# Side-chain swaps in a minibinder for dynein light chain 1

Dynein light chain 1 from Kluyveromyces lactis presents the edge of a β-sheet, whose backbone needs hydrogen-bond partners. A binder strand can supply them, but its side chains must also suit the neighbouring tyrosines, which combine nonpolar rings with polar hydroxyls, and several charged groups.

Target sequence: MSKPVLKASDITDELRDEIFELSSNATANYKLEREIAAYIKKQLDVSQGETWHVIVGKNFGSYVTHEKGYFVYFYIGPLAFLVFKTA

Starting binder, 81 residues: GRRQTFIFKVPANEDGTFDKEEEVEEMAKEVYEYQKEDGFNYTYEEIYELVKEAFEEGEEEYDPEEDPDLSMDVIVTVEEQ

The predicted pose of the binder on its target:
């Protein structure tokens, strides 16, 4: 299982590590990128409150507006994860 | 407060170089318009400098030997004032 590689963050270490663990679990249990994203989003909405957004893919750009303190972008192997919260 | 984060995938030229001034100008125009539409109040000059700095950080992290088809990530963050 590849270690997460952080690319950009605006997040506490504790919440980042929770997201890394959720993401590693999701990739171990689901094959489809949208299923991986849905798992992570649903868990975060429960544990951290709504509303989270998760994008998972191998090659994408993005423009997002998010709540300060609730953004992380990282890779696990070839797969990129964009995770952020809005109000 | 809010932040905007832009993830750009910038492909290298065949020789591994980038058209830095052209790329930075293009990205700066896009970031400027989006932040303005969302009610952020940066000037174009401020955005240009933020994008230029992000581009330079991307260049420092870019490793074409790991994957020759890999685009450079340029990540721009704009904080609501």
């Amino acid at each position: 299982m590849s270690k997460p590689v952080l690319k950009a963050s605006d997040i506490t270490d504790e919440l980042r590590d929770e997201i890394f663990e959720l993401s590693s679990n999701a990739t171990a249990n689901y094959k489809l990128e949208r299923e991986i994203a849905a798992y992570i989003k649903k868990q975060l909405d429960v544990s951290q409150g709504e509303t989270w957004h998760v994008i998972v893919g191998k090659n994408f750009g993005s423009y997002v507006t998010h709540e300060k303190g609730y953004f992380v972008y990282f890779y696990i192997g070839p797969l990129a994860f964009l995770v952020f919260k809005t109000a | 407060g809010r932040r905007q984060t832009f993830i750009f995938k910038v492909p290298a030229n065949e020789d591994g170089t980038f058209d830095k001034e052209e790329e930075v100008e293009e990205m700066a125009k896009e970031v400027y318009e989006y932040q303005k539409e969302d009610g952020f109040n940066y000037t174009y000059e401020e955005i240009y400098e933020l994008v230029k700095e992000a581009f330079e950080e991307g260049e420092e992290e870019y490793d074409p030997e790991e994957d020759p088809d890999l685009s450079m990530d340029v990540i721009v963050t704009v904080e609501e004032q």

The binder's first strand pairs with the target's S62, V64 and H66. Its first helix covers target Y63, and its second strand reaches target K7, A8 and Y73. All structures and binding outcomes here are a model's predictions, with nothing measured. Each mutant is built on, and compared with, the best design so far, called the incumbent. Residues belong to the binder unless marked as the target's.

1. K9A is predicted to impair binding slightly. The lysine lies against target F60 and hydrogen-bonds to target Y73 and Y75, whereas alanine only grazes the nearby loop. New contacts elsewhere apparently fall short of replacing that long polar reach, and K9 stays.

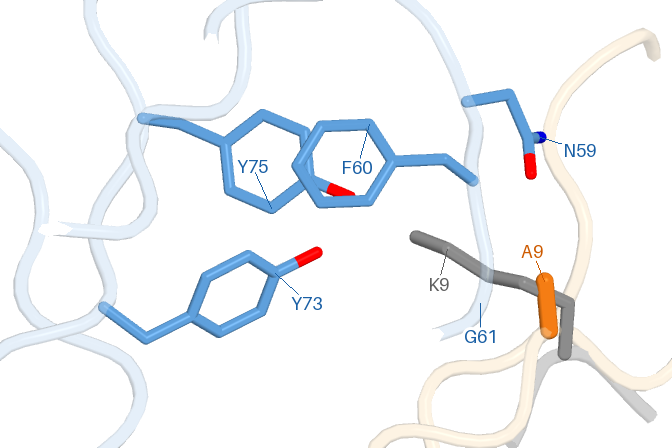
K9A beside target F60, Y73 and Y75, with the old side chain gray, the new one orange and target residues blue. The close-ups each come from a single predicted structure, whose polar contacts are dashed; the text goes by what most predictions agree on, which may be fewer bonds.

2. With D73H, computed binding goes down. The aspartate hardly meets the target, while histidine contacts and hydrogen-bonds to target Y73 and Y75. However, K9 loses its bonds to those same tyrosines, suggesting that histidine displaces a better partner. The swap is dropped.

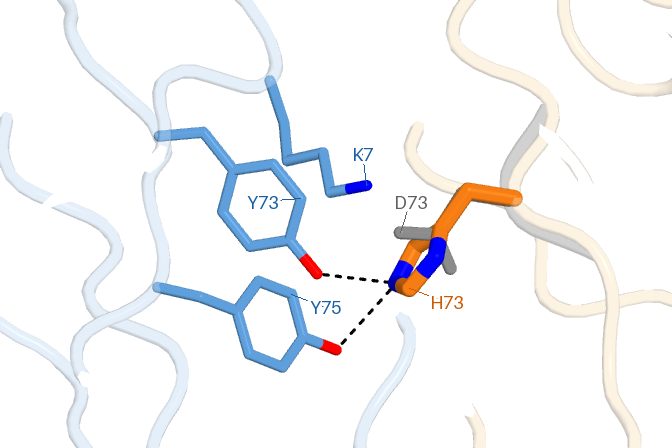
D73H with target K7, Y73 and Y75.

3. R2Y/I7M/E30L is predicted to be damaging. In the incumbent, R2 rests on target T65, I7 rests on target Y73, and E30 hydrogen-bonds to target Y63. The mutant cannot be placed reliably, so contacts cannot assign blame, and all three swaps are discarded.

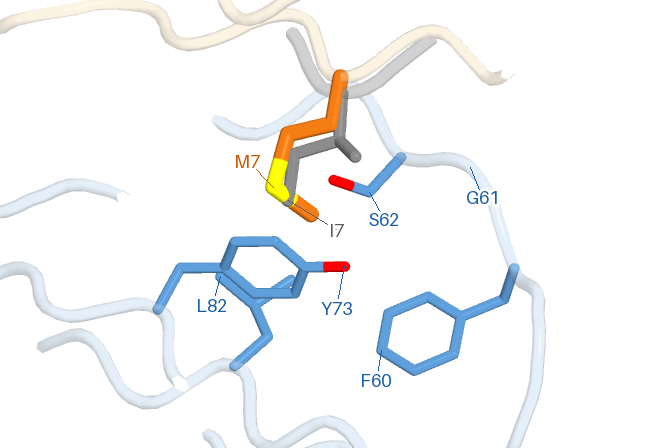
I7M with target S62, Y73 and L82.

4. Y34I is predicted to be tolerated, with binding about level. Isoleucine keeps the contact with target Y63, whose hydrogen-bond partner shifts from E30 to D38. An aromatic ring seems unnecessary at position 34, but without a gain the incumbent stands.

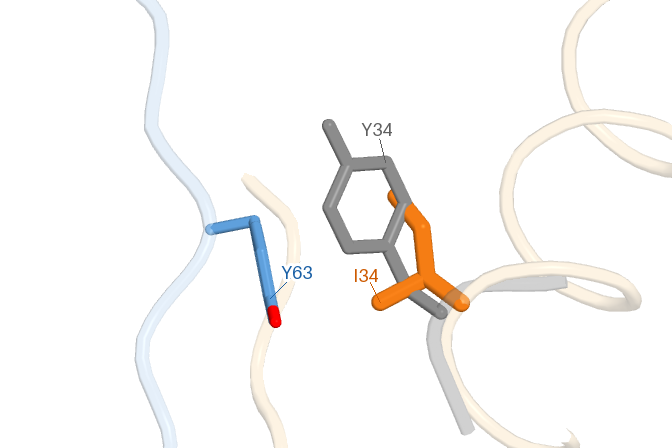
Y34I beside target Y63.

5. T5A/K29E/D73V leaves computed binding essentially unchanged. Alanine gives up threonine's hydrogen bond to target H66 but retains the backbone bond to target V64 and the contact with target F71. Position 29 has no lasting target contact, and valine only brushes the tyrosines. The threonine hydroxyl may be dispensable, although compensation is possible. None of the swaps is kept.

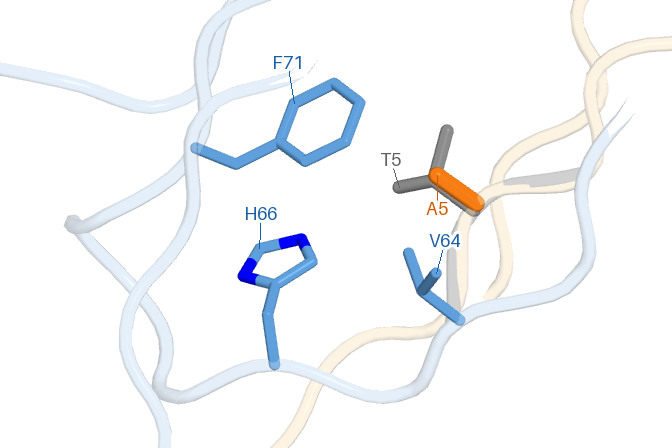
T5A with target V64, H66 and F71.

6. For Y34L, computed binding holds about steady. Leucine still sits against target Y63 and adds a hydrogen bond to it through the binder backbone. Q4 also gains a bond to that tyrosine while E30 loses one, so the changes may cancel. The starting design remains the incumbent.

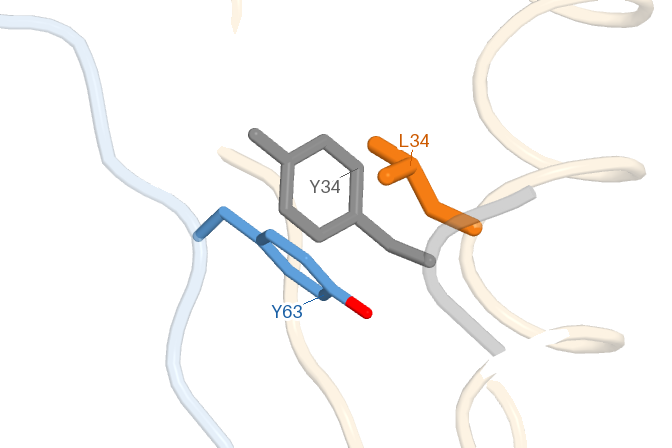
Y34L beside target Y63.

7. E30Y/D73F is predicted to be severely damaging and is set aside. Two carboxylates become bulky rings, including the one that hydrogen-bonds to target Y63. Crowding is plausible, but there is no trustworthy model of the complex to show it or to separate the swaps.

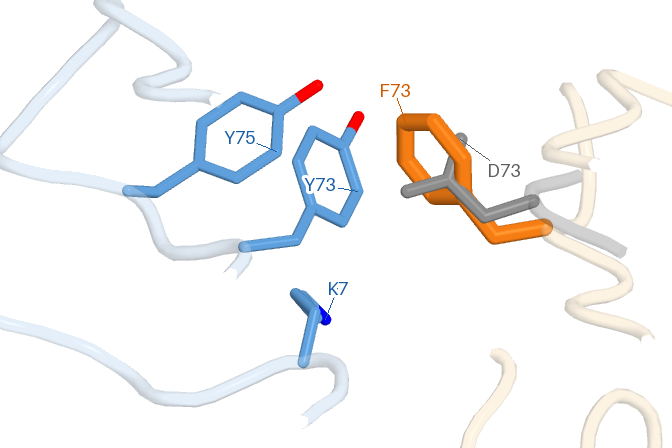
D73F with target K7, Y73 and Y75.

8. F6I is predicted to be tolerated, with no clear change. Isoleucine lies against target Y63 as phenylalanine does, suggesting that either hydrophobic shape serves. Elsewhere, Q4 lets go of target T65 and E61 gains a salt bridge with target K7. F6 is retained.

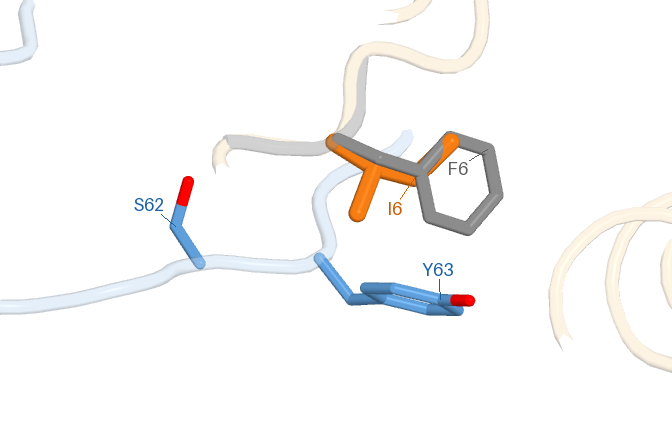
F6I with target S62 and Y63.

9. Computed binding goes down with T5S/F6W/I7Q. Serine and tryptophan preserve their predecessors' contacts, and glutamine adds hydrogen bonds to target Y73 and the backbone of target F60 and S62. K9, however, loses its bond to target Y73. The new bonds may not repay the cost of stripping water from glutamine, though no swap is isolated. The incumbent is unchanged.

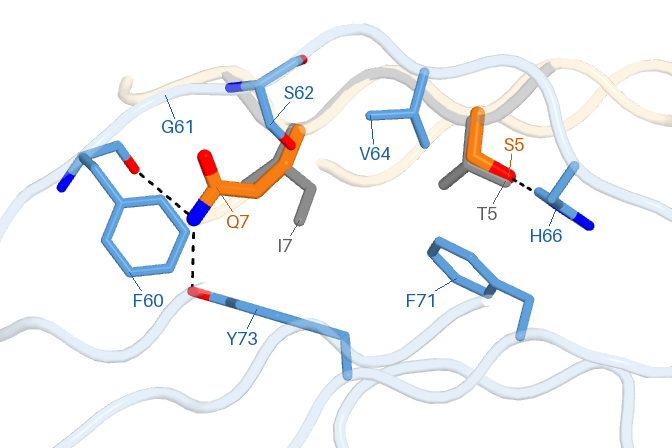
I7Q and T5S with target F60, S62, H66, F71 and Y73.

10. Y34L/I75S/E79Y is predicted to impair binding and is not adopted. It removes the isoleucine that rests on target K7, A8 and Y73, and the charge that pairs with target K68. The mutant's placement is uncertain, but since Y34L alone is neutral on this background, suspicion falls on the other two swaps.

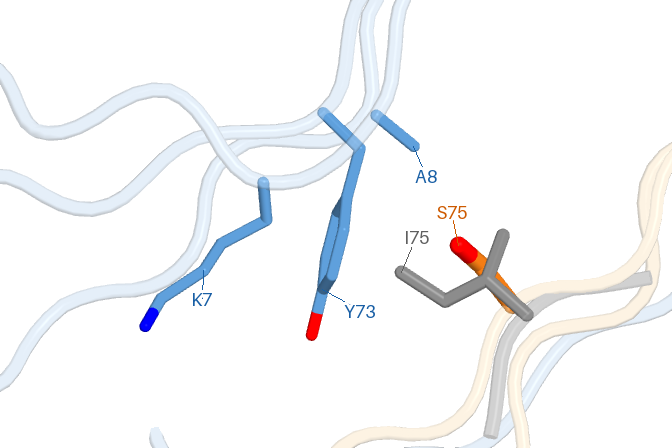
I75S with target K7, A8 and Y73.

11. F40S is predicted to be advantageous. The loop phenylalanine leans on target T65, whereas serine makes no persistent target contact. Meanwhile Q4 settles against target Y63, D38 hydrogen-bonds to it, and I7 reaches target L82, although some other contacts lapse. Removing the ring may let its neighbours seat better, an indirect explanation at best. This mutant becomes the incumbent.

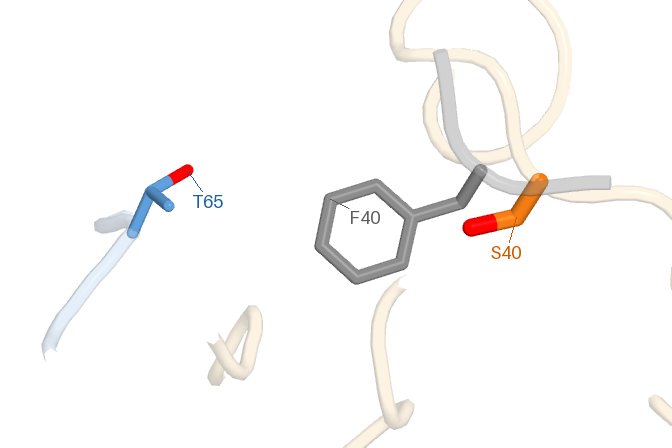
F40S beside target T65.

12. With D69I/D73M, computed binding goes down sharply. In the new incumbent, D73 hydrogen-bonds to target Y73 and Y75; methionine offers them only nonpolar contact, and K9 comes away from target F60. Position 69 just skims target N59 either way. D73M is therefore the likelier cause, though unproven, and neither swap is kept.

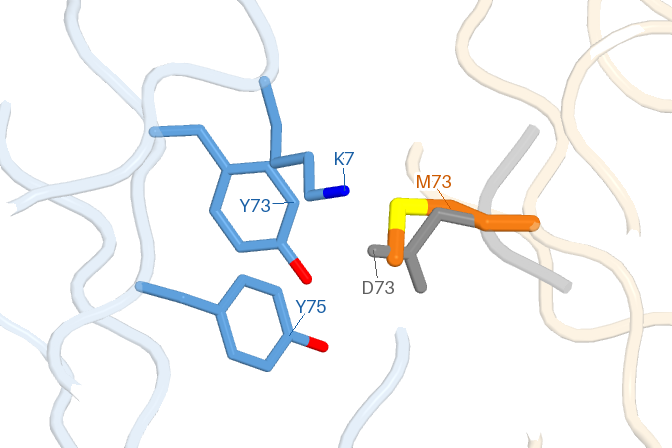
D73M with target K7, Y73 and Y75.

13. R3S/A28S is predicted to improve binding slightly. Arginine forms a salt bridge with target D10 but also brings positive charge close to target K68. Serine sheds both interactions and keeps the backbone bond to target H66, while E79 now nestles against target K68. Relief of repulsion may explain the gain, although A28S, with no stable target contact, could contribute. Both swaps carry forward.

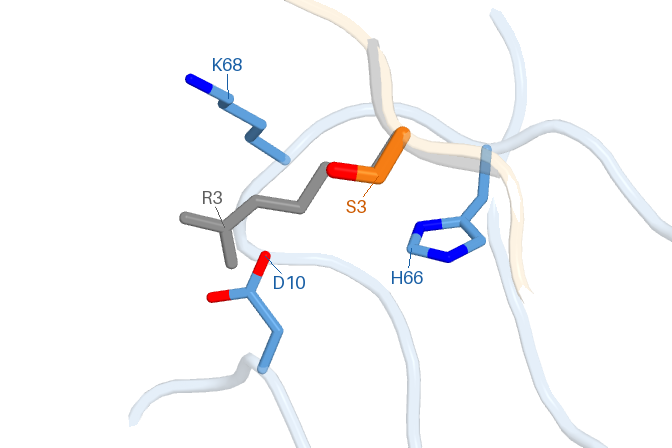
R3S with target D10, H66 and K68.

14. When Y34L is made in this incumbent, computed binding goes up slightly. Leucine covers target Y63 as tyrosine does, so the contacts do not explain the gain. The same swap is neutral in mutant 6, suggesting that its small benefit depends on the surrounding sequence. L34 joins the incumbent.

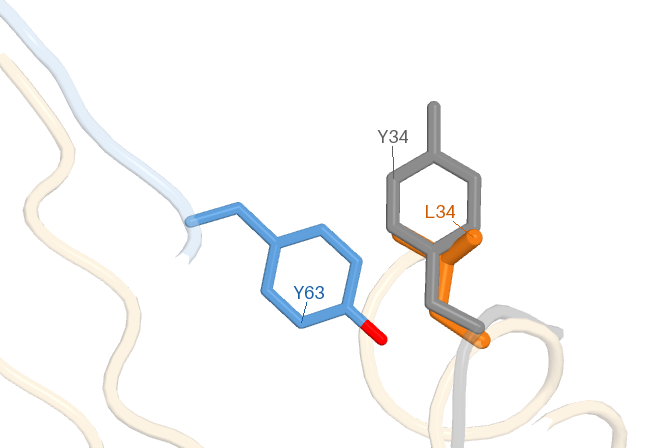
Y34L beside target Y63.

15. D38E/N41K/S71I is predicted to improve binding greatly. Glutamate loses aspartate's hydrogen bond to target Y63, Q35 gains one there, and K9 recovers its bond to target Y73. K41 makes no regular target contact, and I71 only grazes target N59. The benefit may come through repositioned neighbours, but no single swap can claim it. All three are kept.

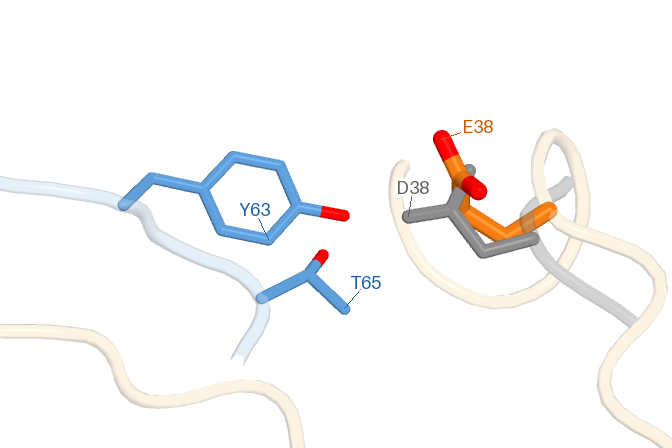
D38E with target Y63 and T65.

Mutant 15 is the best design overall. It carries R3S/A28S/Y34L/D38E/F40S/N41K/S71I, has a confidently modelled interface and is predicted to bind far better than the start.

Final sequence: GRSQTFIFKVPANEDGTFDKEEEVEEMSKEVYELQKEEGSKYTYEEIYELVKEAFEEGEEEYDPEEDPDLIMDVIVTVEEQ

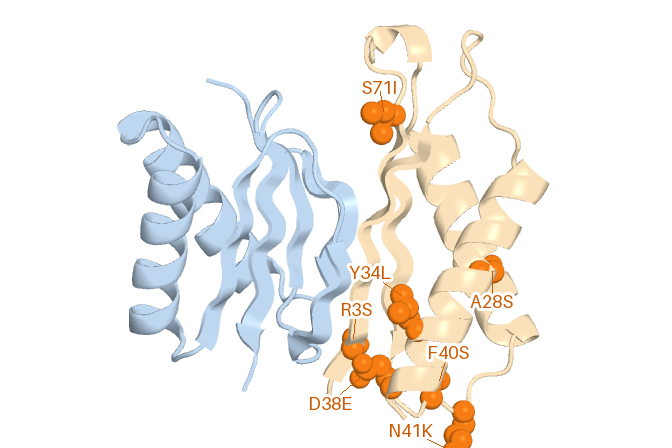
The final complex, with the target pale blue, the binder pale orange and side chains that differ from the start as orange spheres.

The predictions favor a binder whose backbone at positions 1, 3, 5 and 7 pairs with target K68, H66, V64 and S62. Along that strand, they support a small residue at 5 against target F71, isoleucine at 7 against target Y73 and L82, and lysine at 9 reaching the hydroxyls of target Y73 and Y75. Target Y63 is served by hydrophobic side chains at 6 and 34, either of which can be aliphatic, and by hydrogen bonds from Q4 and Q35. On the second strand, the favored design keeps a compact aspartate at 73, a nonpolar I75 and an acidic E79 facing target K68.

The predictions also prefer serine to phenylalanine at 40, favor E38, K41 and I71 as a set, and lean tentatively toward a small neutral residue at 3. They discourage cutting K9 back to alanine and enlarging position 73, where every mutant with histidine, phenylalanine or methionine fares worse, even when it adds contacts.